The target was the U6 snRNA-associated Sm-like protein LSm8 from Basidiomycota: MSSLQGYVDRKVLLVLQDGRAIVGTLVGFDQRSNVVLSDSVERIYSTDEGVEEVPLGLYLVKGDMIVLIGEMDAAADSATDLSTIRAEPLPAIRY

The starting binder was a 119-residue nanobody (VHH): ELQLVESGGGLVQAGGSLTVSCAASGFTFSDVRMGWSRQAPGKERELVAAIMSSGVIGYADTVKGRFTISRDNAKNTLYLQMNSLKPEDTAMYYCAKADEDYSGRFDYWGQGTQVTVSG

In silico complex, binder last:
Amino acid sequence: MSSLQGYVDRKVLLVLQDGRAIVGTLVGFDQRSNVVLSDSVERIYSTDEGVEEVPLGLYLVKGDMIVLIGEMDAAADSATDLSTIRAEPLPAIRY
Amino acid sequence: ELQLVESGGGLVQAGGSLTVSCAASGFTFSDVRMGWSRQAPGKERELVAAIMSSGVIGYADTVKGRFTISRDNAKNTLYLQMNSLKPEDTAMYYCAKADEDYSGRFDYWGQGTQVTVSG
């Protein structure tokens, strides 16, 4: 049994093998950990500007692409001013 | 050769219903994630419904409760049943196939079928 059931209907952050960070609501998943997200955005980090959010909407992610999944603390996240955040983008991640 | 051929579009009154379908060939249909995208004039393309090979389904909030996606793996056919149609549903509807490698994107679609909702 996959542990993803606890994230259903929760706002999650996914880190993908290519370094993308995706935030969205987990709608469903299958036995291979492929997931469907709704109301999703990609968060793009840089050293020069604040975090850019690119809307993705309904978005499917293959389980093999997922390096990390975690539940967002909605209160902490909404209190964070993304325009002030500077960070290096994540590189492609290989195992 | 990979092909996606949409059909079933047309003119329908607001509040009405319509089913569009997509005939697929050139790949193992049952193994792939499929979806429906739409594009209205002057708007960006929007994925409105998706179905995984496992049968897990997602809908965009704008259509949830009104649209139903389904697939018939024996016929290599994808369907979108659209109920309670609104003028803002007017768009070209595209059958979409996901890339089943690492990309996670819908990267192939057909020529589309026009749905026009009047009223």

The site lay largely on strands of the target, including Gly28, Asp30, Asn34, Val36 and Leu60, and extended to the loop residues Leu58 and Lys62. The nanobody's CDR2 covered the strand residues, while its CDR3 reached Lys62, Asp64 and Met65. All three CDRs met target Leu60, and framework Leu47 rested against target Leu58.

Each design was compared with its parent, the best design up to that point. All structures and effects described here were computed, by assessing the interfaces of predicted complexes, and none was measured.

## Glu100→Arg

Glu100, in CDR3, formed a backbone hydrogen bond with target Lys62. Its mutation to Arg appeared inconsequential for predicted binding, and the parent was retained. Arg100 kept the bond, and binder Met52 gained a contact with target Leu60. A bond made through the backbone probably depends little on the side chain's charge.

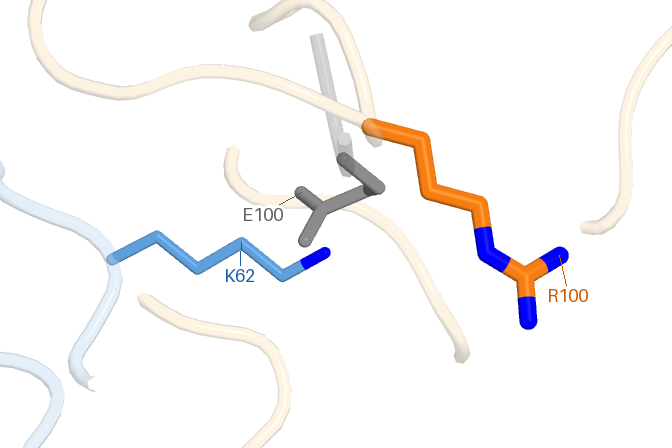
Glu100→Arg beside target Lys62, with the old side chain in gray, the new one in orange and the target in blue. Here and below, any dashes link polar atoms that lie close in one sampled model; a bond that most other predictions lack is treated as absent in the text.

## Ala50→Asp

Ala50, in CDR2, sat against target Leu60. With Asp in its place, predicted engagement was greatly reduced, and the mutation was dropped. The variant could not be placed reliably on the target, likely because burying a carboxylate against leucine costs it water without supplying a polar partner.

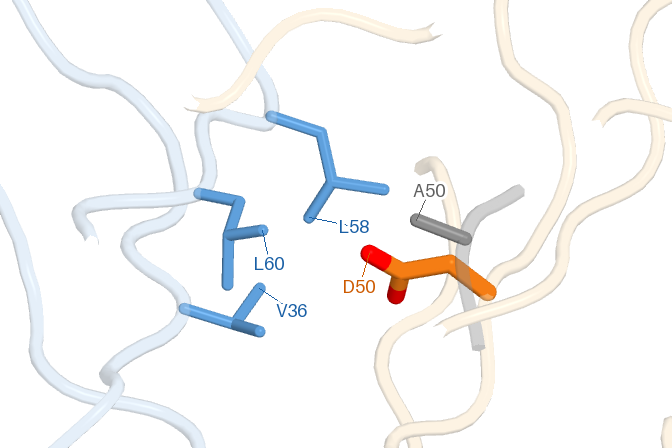
Ala50→Asp with target Val36, Leu58 and Leu60.

## Asp101→Gln

Asp101, in CDR3, only grazed target Lys62. The Gln variant was predicted to bind about as well as the parent and was not adopted. Gln101 had no consistent target contact, while binder Met52 again picked up target Leu60. The original acid seemed to contribute little from this peripheral position.

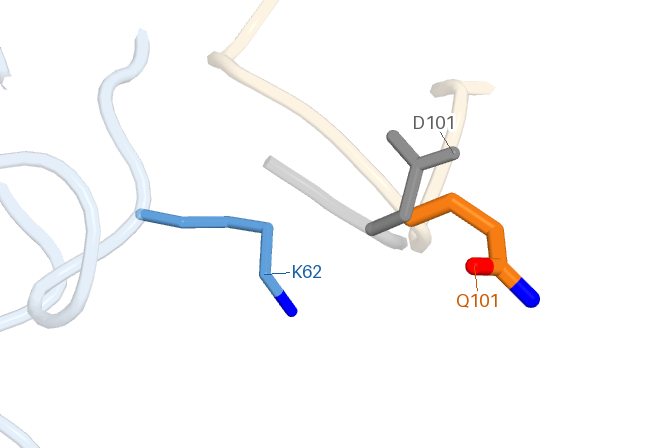
Asp101→Gln with target Lys62.

## Val56→Glu

Val56, in CDR2, lay over target Gly28. Mutation to Glu made predicted binding much weaker, so Val stayed. No dependable binding mode emerged. Glycine leaves a strand's backbone open to close packing, which probably suits a compact nonpolar group better than a longer, charged one.

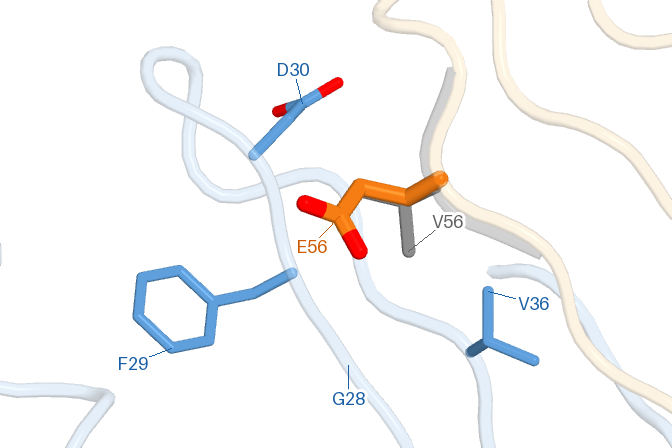
Val56→Glu, overlaid on the parent's pose, with target Gly28, Phe29, Asp30 and Val36.

## Ser54→Arg

Ser54, in CDR2, touched target Asp30 and formed a hydrogen bond with it. Ser54→Arg appeared detrimental to predicted binding and was discarded. The variant's placement was uncertain. Although arginine can pair with aspartate, it may have been too long for a spacing that suited serine.

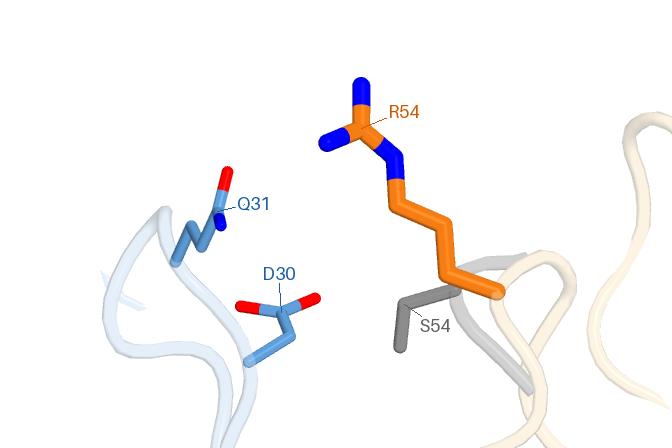
Ser54→Arg with target Asp30 and Gln31.

## Tyr59→Ile

Binder Tyr59, in CDR2, made marginal contact with target Leu58. With Ile there, modelled engagement was comparable to that of the parent, which was kept. Ile59 brushed the same leucine just as lightly, suggesting that the aromatic ring added little to the interface.

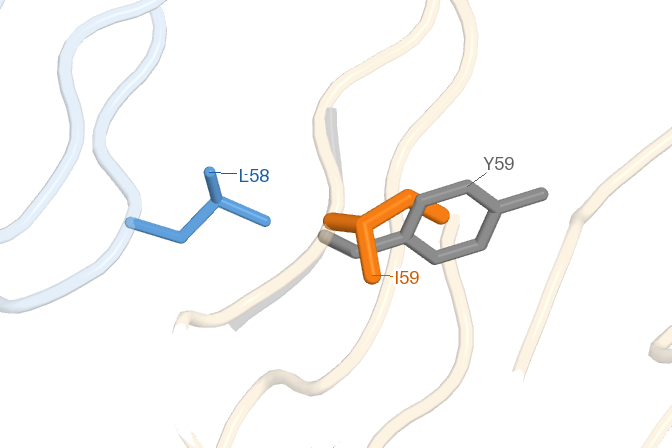
Binder Tyr59→Ile with target Leu58.

## Met52→Arg

Met52, in CDR2, lay across target Asn34, Val35 and Val36. The Arg variant was predicted to bind far more weakly than the parent and was set aside. It yielded no well-defined complex. The likely cause was the introduction of a bulky, charged group onto a largely nonpolar patch.

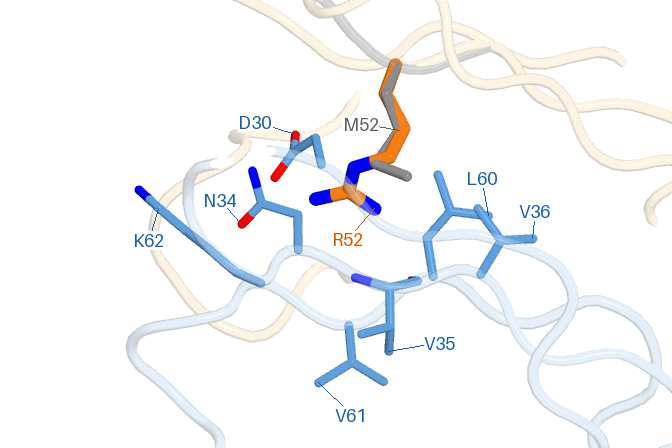
Met52→Arg, overlaid on the parent's pose, with target residues including Asn34, Val35, Val36 and Leu60.

## Val56→Trp

Binder Val56, the CDR2 contact with target Gly28, was next mutated to Trp. This made modelled binding much weaker, and the parent stood. As with Glu, the binder's position was unresolved. Together, the two variants suggested a limit on size, since a large hydrophobic residue also fared badly.

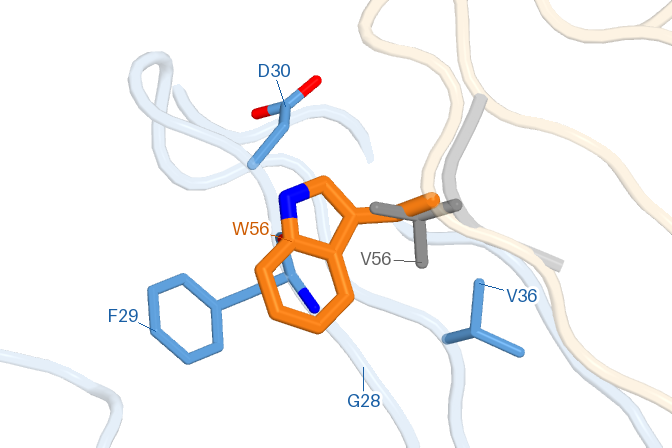
Val56→Trp with target Gly28, Phe29, Asp30 and Val36.

## Ser54→Asp

Binder Ser54, the hydrogen-bond partner of target Asp30, was changed to Asp. The mutation appeared harmful to predicted binding and was not kept. No trustworthy pose was obtained. Repulsion from Asp30 may have contributed, but because Arg was also unfavorable, loss of the small hydroxyl side chain was the simpler shared explanation.

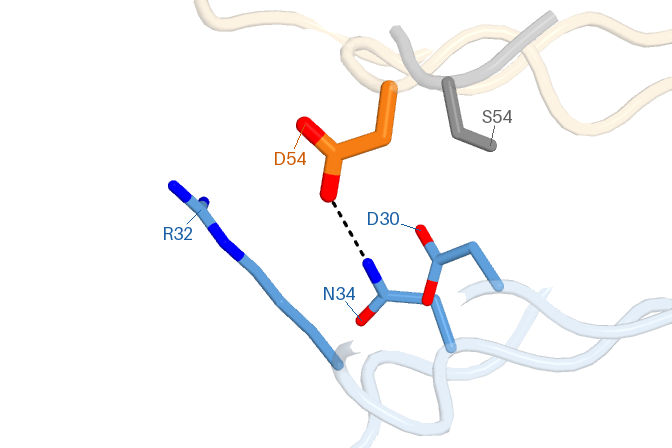
Ser54→Asp with target Asp30, Arg32 and Asn34.

## Met52→Leu

Binder Met52, which covered target Asn34, Val35 and Val36, was mutated to Leu. Predicted engagement improved, and this design became the parent. Leu52 kept the contacts with Asn34 and Val36 and exchanged Val35 for target Leu60. A branched, less flexible hydrocarbon probably fitted this surface more snugly than Met, without the charge that Arg had brought.

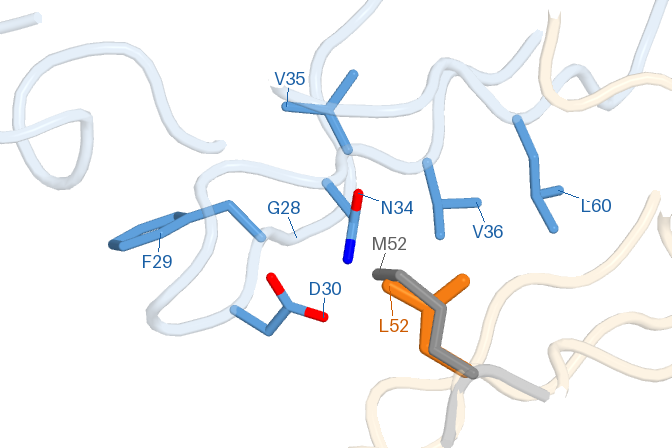
Met52→Leu with target residues including Asn34, Val35, Val36 and Leu60.

## Glu100→Gly

In the Leu52 parent, binder Glu100 still made its backbone hydrogen bond with target Lys62. The Gly variant was expected to bind about equally well and was not carried forward. Gly100 only skimmed Lys62. Taken with the Arg variant, this implied that neither the side chain nor the bond mattered much.

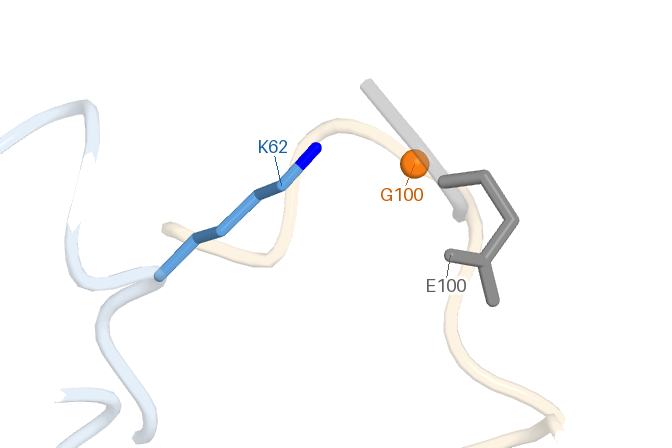
Glu100→Gly with target Lys62.

## Arg33→Asp

Arg33, in CDR1, lay against target Leu60 and Lys62 in the parent. Mutation to Asp made predicted binding stronger, and it was carried forward with Leu52. Asp33 still touched Leu60 and formed a salt bridge with Lys62. Replacing a like-charge pairing with an attractive one apparently outweighed the loss of binder Leu52's contact with target Asn34 and of binder Glu100's backbone bond to Lys62.

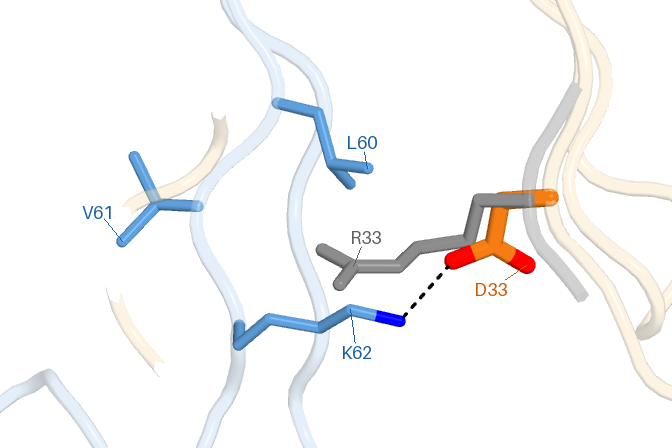
Arg33→Asp with target Leu60, Val61 and Lys62.

## Ile57→Thr

Ile57, in CDR2, scarcely reached target Val27. Ile57→Thr appeared beneficial to predicted binding and joined Asp33 and Leu52 in the parent. Thr57 had no persistent target contact, so its own interactions did not explain the gain. Elsewhere, binder Leu52 regained target Asn34, and binder Tyr102 and Ser103 came against target Arg20 and Val61, respectively. The mutation may have acted indirectly, through the seating of the loops.

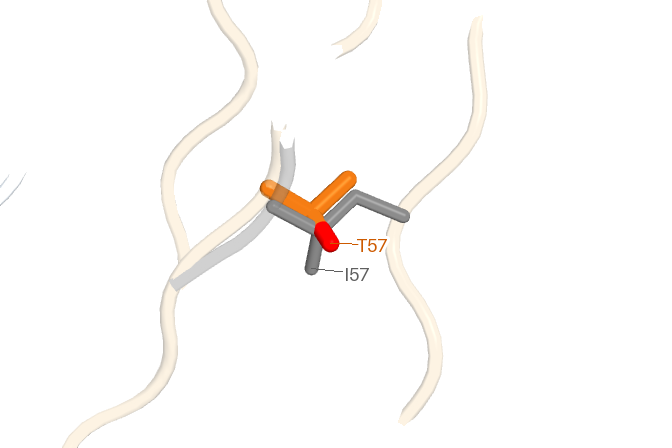
Ile57→Thr, with no target residue near enough to be drawn.

## Ser54→Tyr

Binder Ser54, still hydrogen-bonded to target Asp30, was mutated to Tyr. Computed engagement fell relative to the parent, and Ser was retained. Tyr54 spread over target Asp30, Gln31 and Arg32, bonding to Arg32 in place of Asp30. Binder Leu52 gained a contact with Asp30, while binder Val56 lost one with target Phe29. As with Arg and Asp, the larger residue probably could not replace serine's close-range hydrogen bond.

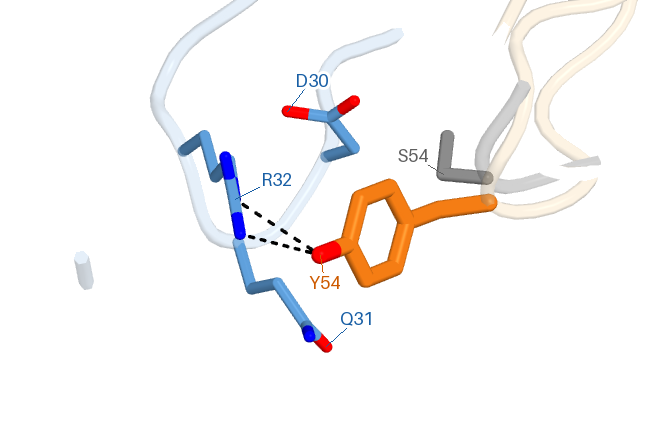
Ser54→Tyr with target Asp30, Gln31 and Arg32.

## Tyr102→Glu

Tyr102, in CDR3, now leaned on target Arg20 and formed a hydrogen bond with it. Mutation to Glu made no appreciable difference to predicted binding, and the parent was kept. Glu102 found no stable partner on the target, and binder Ser103 lost its backbone hydrogen bond to Arg20. The contacts did not account for the neutral result, unless interactions with Arg20 were worth little.

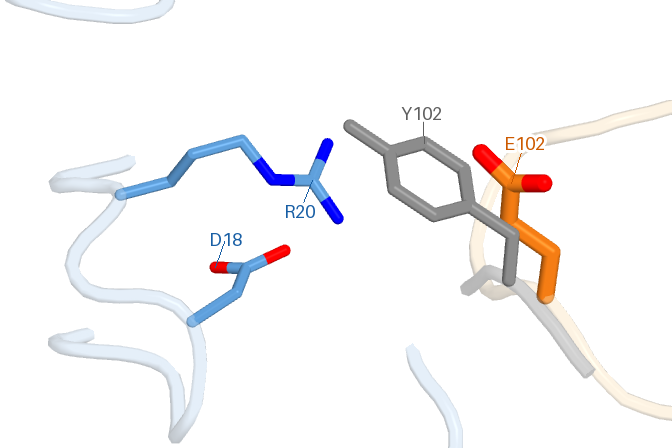
Tyr102→Glu with target Asp18 and Arg20.

## Gly104→Leu

Gly104, in CDR3, shared a backbone-to-backbone hydrogen bond with target Leu60. The Leu variant was predicted to bind more weakly than the parent and was dropped. Leu104 contacted target Tyr59, but the backbone bond disappeared, as did the packing of binder Tyr102 against target Arg20. Glycine's small size and flexibility probably let the loop approach the target strand closely enough to pair with it.

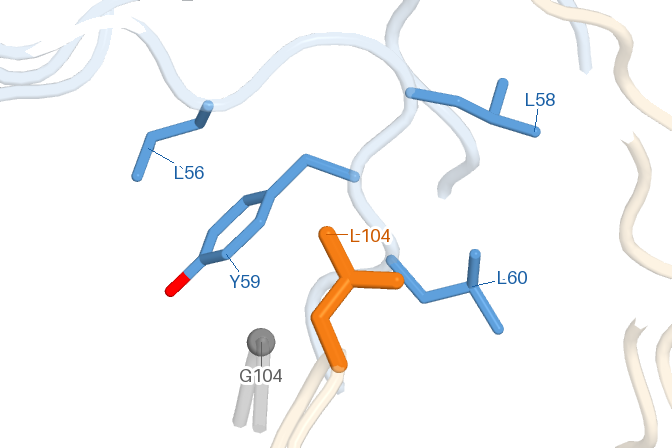
Gly104→Leu with target Leu56, Leu58, Tyr59 and Leu60.

## The resulting design and the target's preferences

The best design overall combined Arg33→Asp, Met52→Leu and Ile57→Thr. It was predicted to bind far better than the starting nanobody, and its interface was modelled with confidence.

Its sequence was: ELQLVESGGGLVQAGGSLTVSCAASGFTFSDVDMGWSRQAPGKERELVAAILSSGVTGYADTVKGRFTISRDNAKNTLYLQMNSLKPEDTAMYYCAKADEDYSGRFDYWGQGTQVTVSG

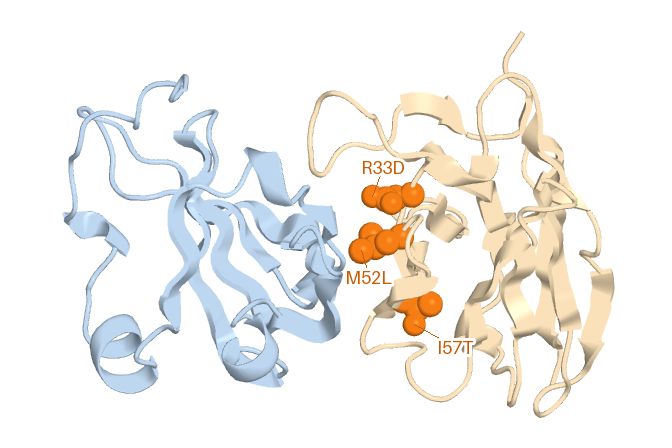
The whole final complex, with the target in pale blue, the binder in pale orange and the side chains that differ from the start as orange spheres.

The predictions favored compact, nonpolar CDR2 side chains against the target's strands: Ala50 on Leu60, Leu52 across Asn34, Val36 and Leu60, and Val56 over Gly28, Phe29 and Asp30. Binder Leu47 and Phe106 added contacts with target Leu58 and Leu60, respectively, although neither was varied.

Around this core, they favored an acid at binder position 33 to pair with target Lys62, a small hydroxyl side chain at 54 to bond with target Asp30, and glycine at 104 for backbone pairing with target Leu60. Thr was preferred to Ile at binder position 57 for reasons that remained unclear, while positions 59, 100, 101 and 102 tolerated the mutations tried.

On this computed evidence, a binder for this site should avoid charge at positions 50, 52 and 56, added bulk at 54, 56 and 104, and a positive side chain at 33 facing target Lys62.